A phenylalanine sits near the middle of this site, offering a flat, greasy ring on an otherwise largely polar helical surface. The target is the flagellar protein FliJ from Nitrospinaceae, and the binder is a 79-residue minibinder. Every structure and every effect on binding described here is predicted by computation, not measured.

Target sequence: MRFRFESLLRLRKNQENMLQREMGNINTHLVRQKDKLASLQNITAQSREEFNRRIAVNPDQNLLGVYHDFFRGSQVNNAKQAQVISEVEERADSKREELNEAVKKRRILEILEERHQFEVKREMQKREMAEMDEIASTRRMRDYL

Starting binder: MSEEEKEELEEYKEQFRFKLKLLIRVLKLIKKILKSGDDSEEAREDLKFLIRFAIFILFQMVNIEENMEEAEEELEEEE

Structure prediction before any mutation:
């Protein structure tokens, strides 16, 4: 049974390409989430510096209350963003494993196709040599007669 | 996985409500200073601080809204 390596290889290449696109999307999302955390951390640091400066000059209960709630809320926001990043990193790791397996499957199929094509070419060359020998023998017989 | 995404969305909504309440408190403090007619150096410095804090809160609210949009998109894709 002749093997349809071209169709299977095309399917494996398409699967690999789909996984590569998905991996790229996850990486883009990860970078964006990390940038969000960095921005949130910068805001938290800037607000701490401004509060410390202000409270040193004017210790006001209203400002203290606002700052306390802001900082507590900011810590929650930053922790949640860090959790989102960890979850996205797990998705990236899982997708990378899927992609690695798809690459292996495609490469194995390429090797099998190369071996099959080499065997077909060798068989064709063998038949061509046999046919040329047959033709040459027939011509020699005709010339002596 | 749908239940986890619904919980995540509700957490973002709660964070947003908390920030909105905090913003309203900051705006009320700004209004109180402005209505008092106090134009001392201390009042002006309090206004600057409160205005910067309002800006920080708004920036955080934008980030939360972006996360809510992403969470809503994930729920729609599962359905």

That phenylalanine is the target's F70. Around it lie the target's I43, F51, L63, V66 and Y67, with charged groups farther out. The binder meets this surface with two helices: mutated positions 8 to 29 lie on the first, and 42 to 70 on the second. Each design is made from the incumbent, the best sequence so far, and compared with it.

## Design 1: positions 52, 56 and 67

With R52→K/F56→A/N67→M, predicted affinity is about unchanged. K52 keeps the salt bridge to target E50. A56 still touches target F70 but cannot reach I43 or S47, and M67 trades hydrogen bonds to target K36 and Q81 for packing against Q81. Gains and losses could be cancelling, and the starting binder remains the incumbent.

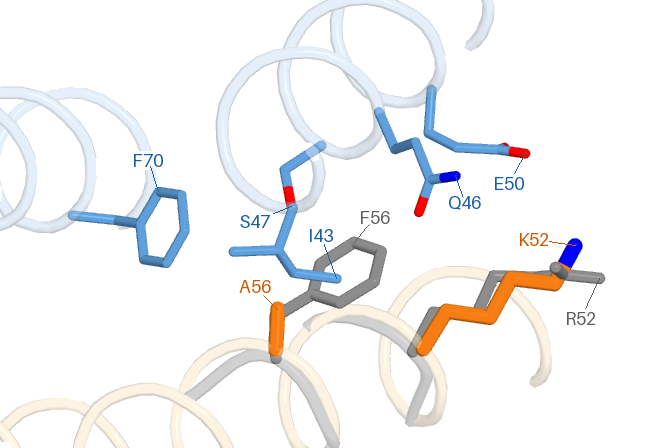
F56→A and R52→K beside target I43, S47, E50 and F70, with old side chains gray, new ones orange and target residues blue. The close-ups each come from a single predicted structure, whose polar contacts are dashed; only those that persist from model to model count as bonds in the text.

## Design 2: positions 8, 22 and 70

E8→Y/L22→V/E70→A ranks worse. Y8 only grazes the target around K80, where the glutamate had packed. The shorter V22 keeps target D69 but loses V66 and F70, and A70 gives up the salt bridges to target R32 and K36. Thinner hydrophobic packing is a plausible cause, though the three mutations cannot be separated.

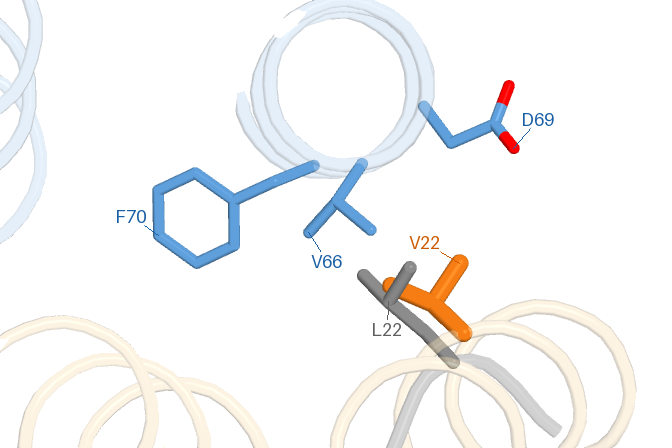
L22→V beside target V66, D69 and F70.

## Design 3: position 70

E70→K is predicted to bind worse. The glutamate pairs with target R32 and K36, whereas the lysine finds no stable partner. Reversing the charge both removes an attraction and may add a repulsion, and this design alone cannot tell us which matters.

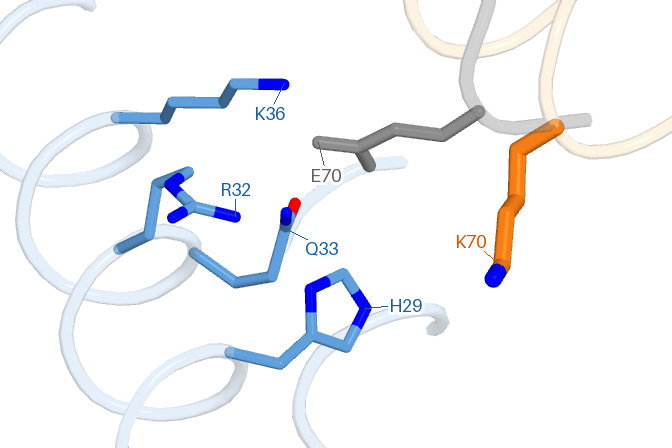
E70→K near target R32 and K36.

## Design 4: positions 12, 18 and 46

For Y12→Q/F18→H/D46→V, predicted affinity decreases. Q12 loses the tyrosine's packing on target K80, and H18 only brushes target D69. V46 can form neither the aspartate's salt bridge to target R54 nor its hydrogen bond to N58, and the binder's F49 also loses contact with R54. Any of these losses could contribute.

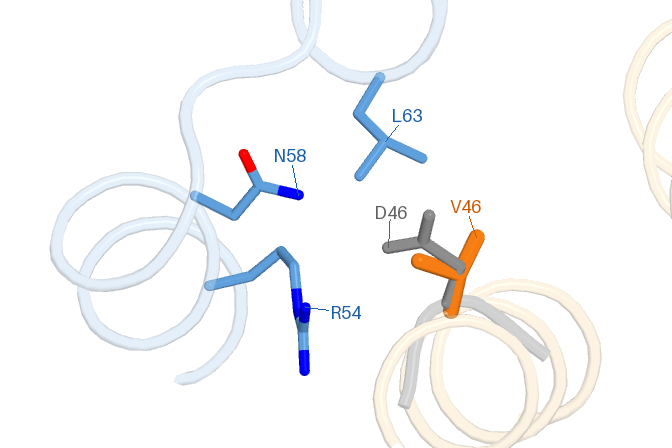
D46→V beside target R54, N58 and L63.

## Design 5: position 70

E70→Q ranks about level with the incumbent. The neutral amide gives up the salt bridges to target R32 and K36 and makes only a glancing contact with H29. Those bridges therefore seem dispensable, which suggests that the lysine in design 3 suffers from its positive charge.

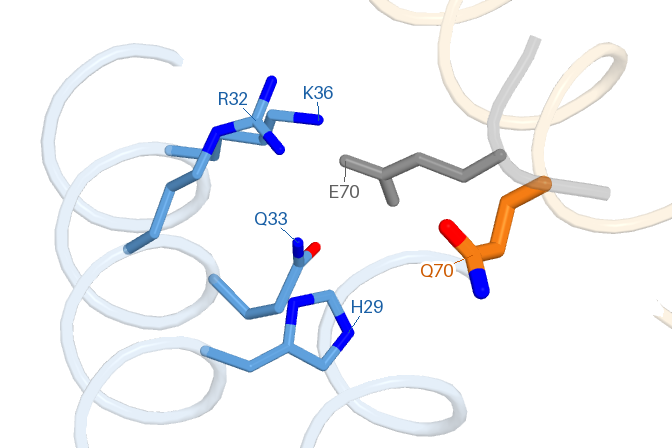
E70→Q near target H29, R32 and K36.

## Design 6: position 70

E70→D leaves predicted affinity essentially where it was. Aspartate, one carbon shorter, keeps the salt bridge to target R32 but not to K36, while the binder's E74 picks up target R91. The exact reach of the acid appears to matter little.

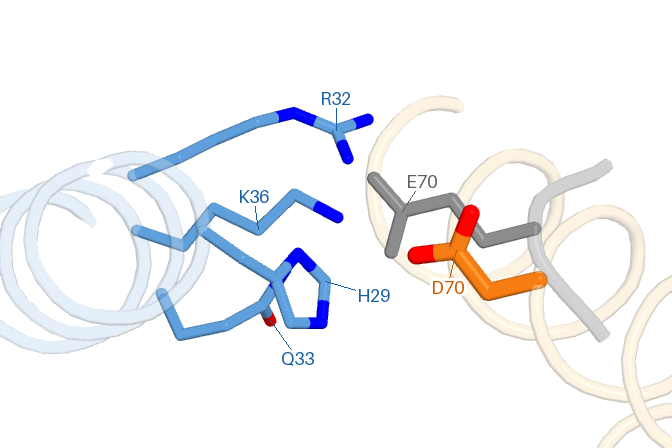
E70→D near target R32 and K36.

## Design 7: positions 45, 53 and 63

E45→Q/F53→Y/N63→Y ranks far worse. The complex cannot be modelled with confidence, so we have only the old contacts to reason from. E45 and N63 touch the target lightly, but F53 nestles among target S47, V66, Y67 and F70. A hydroxyl may fit poorly in that mostly nonpolar space, although the bulky tyrosine at 63 could also be responsible.

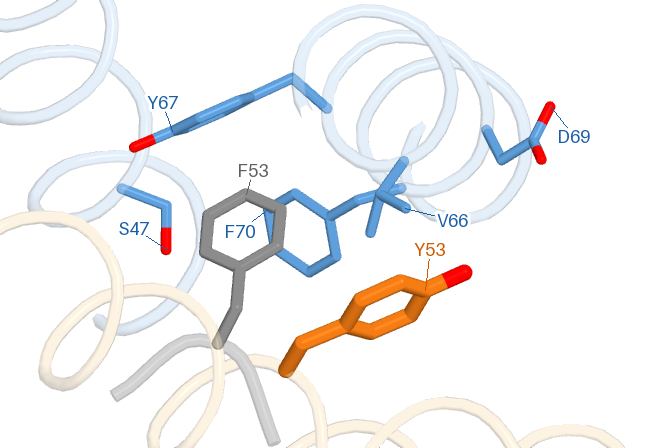
F53→Y with target S47, V66, Y67 and F70.

## Design 8: position 70

After E70→N, the ranking hardly moves. Like glutamine, asparagine leaves target R32 and K36 and just grazes H29, and the binder's N67 loses its hydrogen bond to K36. Position 70 thus tolerates neutral amides about as well as acids.

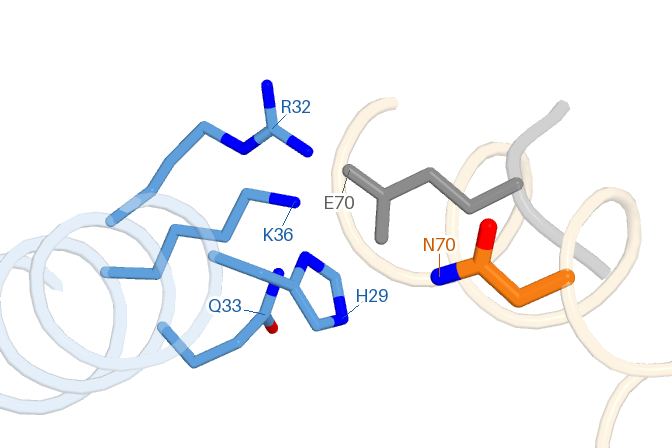
E70→N near target H29, R32 and K36.

## Design 9: positions 8, 56 and 70

E8→R/F56→A/E70→D is predicted to bind about as well as the incumbent. R8 turns a like-charge encounter with target E87 into a salt bridge, and D70 reaches both target R32 and K36. A56 keeps target I43 and F70 but loses S47, and the binder's R52 loses its bridge to E50. Alanine at 56 has now appeared in two neutral designs, suggesting that the ring is not essential.

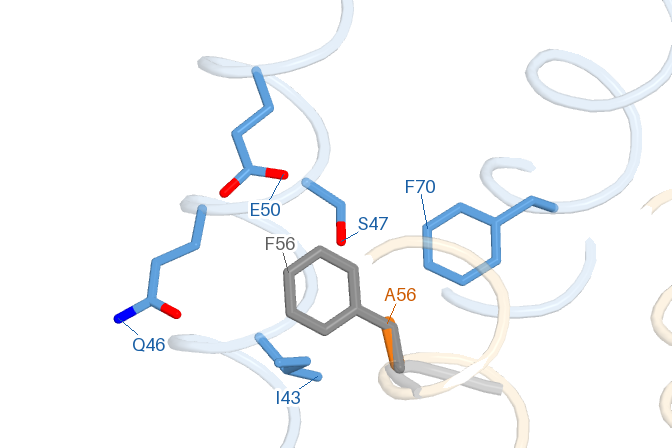
F56→A beside target I43, S47 and F70.

## Design 10: positions 52, 53 and 66

With R52→Q/F53→R/E66→Q, the design ranks far worse. No reliable binding pose emerges. The mutations remove the charges that paired with target E50 and K36, and put arginine where a ring lay against target V66, Y67 and F70. Burying a charge is costly, so position 53 is the leading suspect, though it is not tested alone.

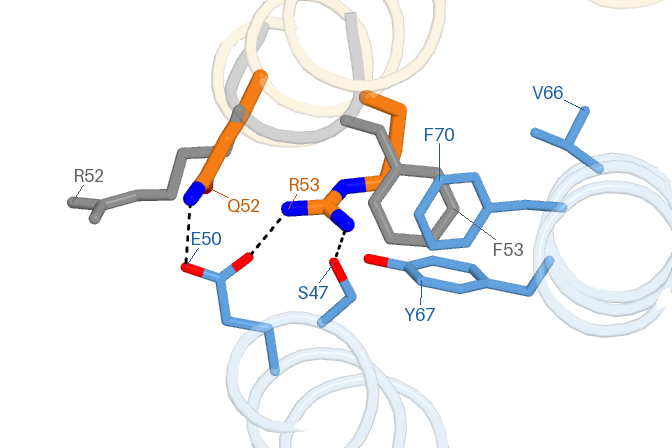
F53→R and R52→Q with target E50, V66, Y67 and F70.

## Design 11: position 45

Predicted affinity decreases with E45→M. The glutamate only skims target R54, and methionine does the same while also brushing V57. The binder's F53 loses target S47, but that happens in neutral designs too, so the contacts do not explain the result. A loose attraction between the acid and R54 is one possibility.

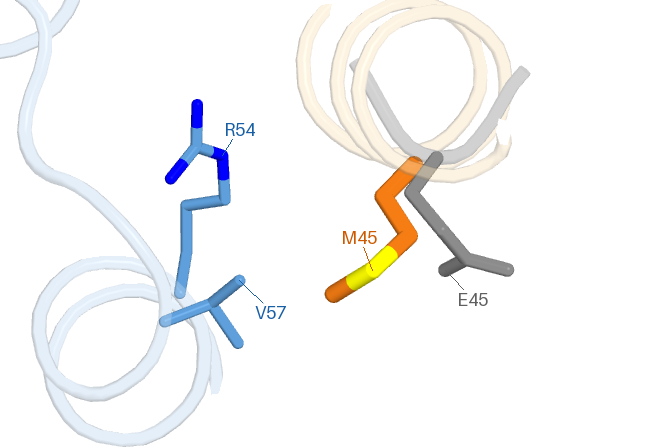
E45→M near target R54 and V57.

## Design 12: position 56

F56→M makes no appreciable difference to predicted affinity. Methionine covers target I43, S47 and F70 as the ring did, and adds Q46. A flexible nonpolar chain apparently serves this surface as well as an aromatic one.

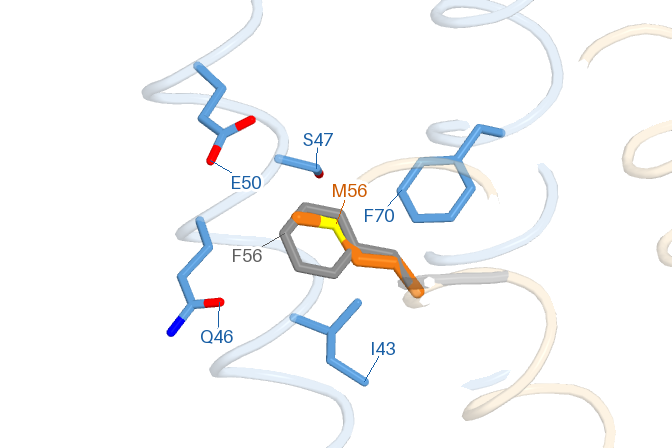
F56→M beside target I43, Q46, S47 and F70.

## Design 13: position 67

N67→R is predicted to bind worse. Asparagine hydrogen-bonds to target K36 and Q81. Arginine instead bonds to Q33 and packs on V84, but brings its positive charge close to K36. As at position 70, repulsion from this basic patch probably outweighs anything gained.

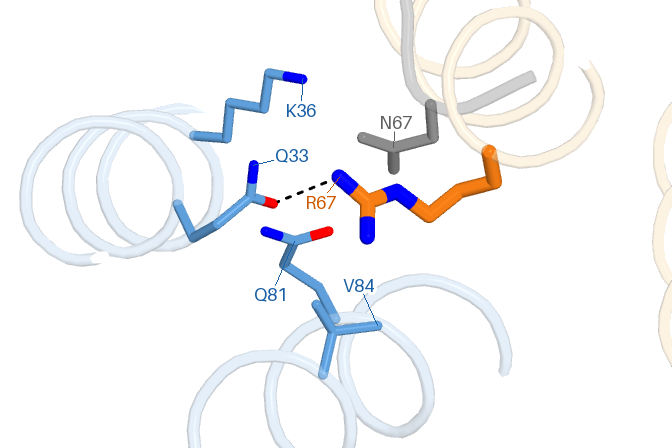
N67→R among target Q33, K36, Q81 and V84.

## Design 14: position 52

R52→K ranks better, and becomes the incumbent. Lysine preserves both the packing and the salt bridge with target E50, although it sits near the like-charged R53. Elsewhere the binder's E45 settles against target R54, its F56 reaches Q46, and its R25 bonds to the backbone of G65.

The slimmer side chain may let the helices seat more closely, but the contacts at 52 do not themselves explain the gain. Design 1 contains the same mutation, so its companions there may mask the benefit.

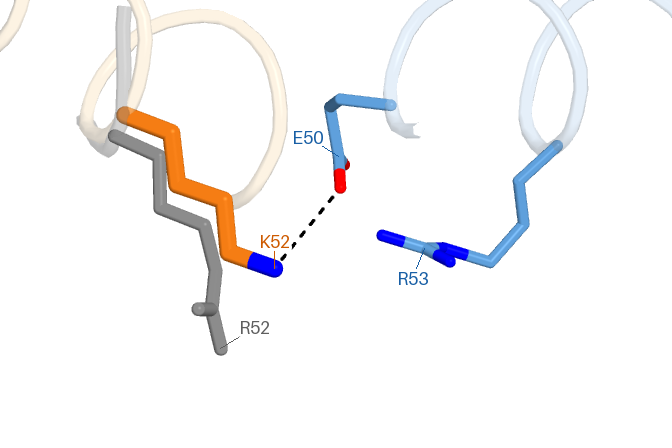
R52→K beside target E50 and R53.

## Design 15: position 15

Added to the new incumbent, Q15→L ranks about the same. Glutamine packs on target V76 and hydrogen-bonds to N77, while leucine packs on both. This looks like an even exchange of a polar contact for a nonpolar one, and the incumbent stays.

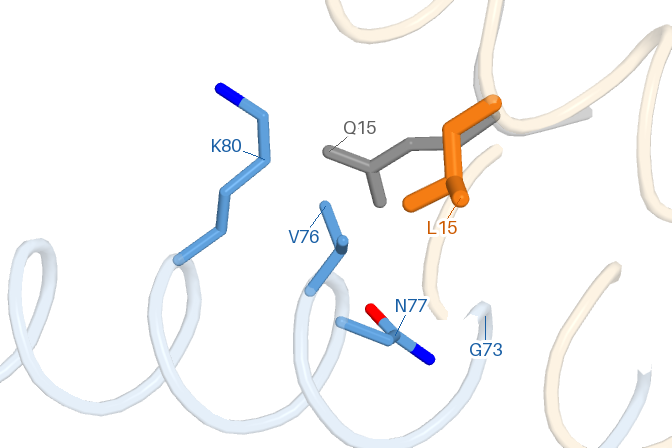
Q15→L beside target V76 and N77.

## Design 16: positions 45, 49 and 67

Under E45→S/F49→L/N67→H, predicted affinity decreases. S45 loses the packing on target R54. L49 keeps target E50, R54 and L63 but no longer reaches the ring of F51, and H67 keeps the bond to target Q81 while exchanging K36 for V84. Shrinking two side chains near R54 may loosen that end of the interface, but none of the mutations is isolated.

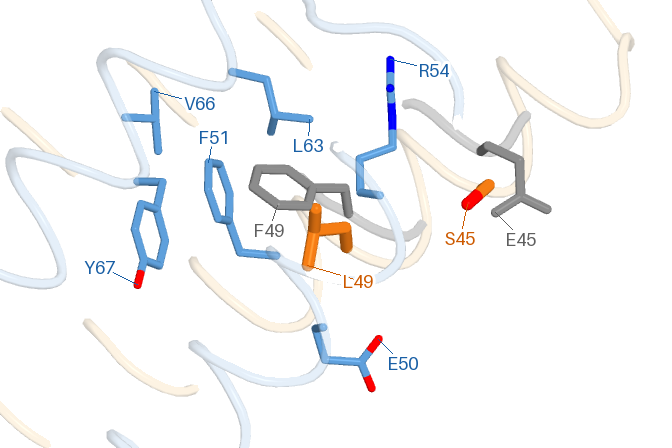
F49→L and E45→S beside target E50, F51, R54 and L63.

## Design 17: positions 29, 53 and 66

L29→M/F53→Y/E66→R ranks far worse. The binder's placement is too uncertain for new contacts to be read. L29 had packed on target N62, and E66 had paired with target K36, which would be expected to repel an arginine. All three designs that replace F53 lose a dependable pose, which implicates that position, though each carries other mutations.

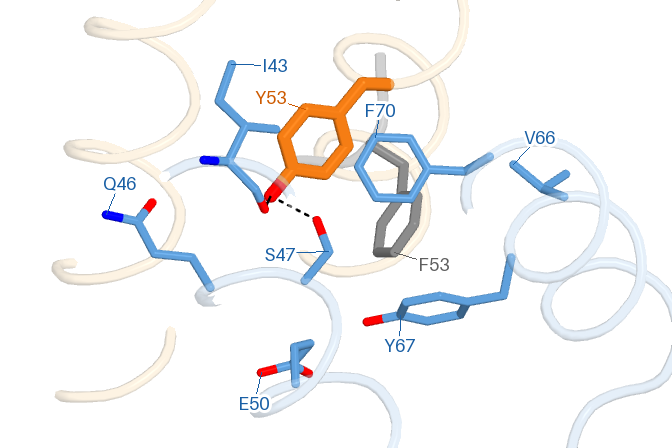
F53→Y with target S47, V66, Y67 and F70.

## Design 18: positions 15, 19 and 42

With Q15→L/K19→F/E42→N, predicted affinity increases, and the design replaces the incumbent. L15 again packs on target V76 and N77. F19 gives up the lysine's hydrogen bond to N77 and lies against target F70 and G73, where glycine's lack of a side chain leaves room for a ring. The binder's Q60 and N63 now bond to N77 instead. N42 keeps the glutamate's hydrogen bond to target N58 and adds bonds to R54, one involving the backbone.

Since Q15→L alone is neutral, the gain probably comes from F19, N42 or the combination.

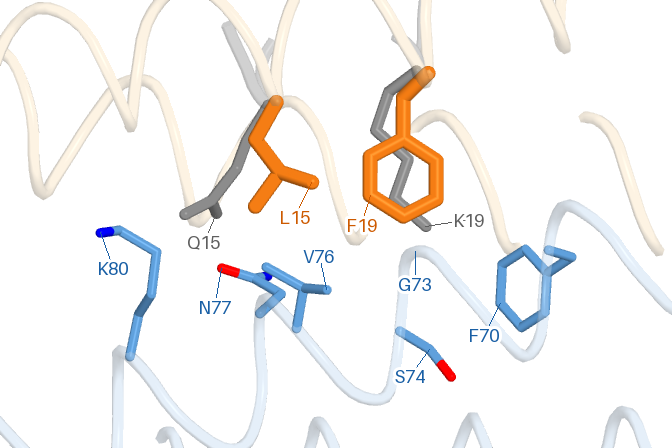
Q15→L and K19→F beside target F70, G73, V76 and N77.

## The resulting binder

Design 18 is the best overall. It carries Q15→L/K19→F/E42→N/R52→K, ranks far better than the starting binder, and has a confidently predicted interface.

Final binder: MSEEEKEELEEYKELFRFFLKLLIRVLKLIKKILKSGDDSENAREDLKFLIKFAIFILFQMVNIEENMEEAEEELEEEE

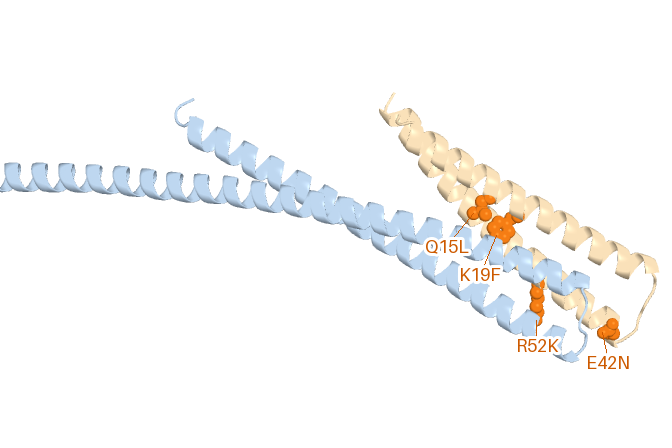
The final complex, with the target pale blue, the binder pale orange and side chains that differ from the start as orange spheres.

## What the target asks for

The predictions favor a hydrophobic center built around target F70, which the binder covers with F19, L22, F53, F56 and I57. Phenylalanine at 53 looks the most important to keep, and designs with tyrosine or arginine there fare very poorly. Position 56 is more forgiving and accepts methionine. Keeping F49 against target F51 and L22 against F70 is also favored, although the evidence comes from combined mutations.

Around that center, the predictions favor lysine over arginine at binder position 52, facing target E50. Near target R54 and N58, the best design has the polar set N42, E45 and D46, and methionine at 45 ranks worse. Binder positions 66, 67 and 70 face the basic patch of target R32 and K36, where acidic or neutral polar side chains are favored and positive charge is best avoided.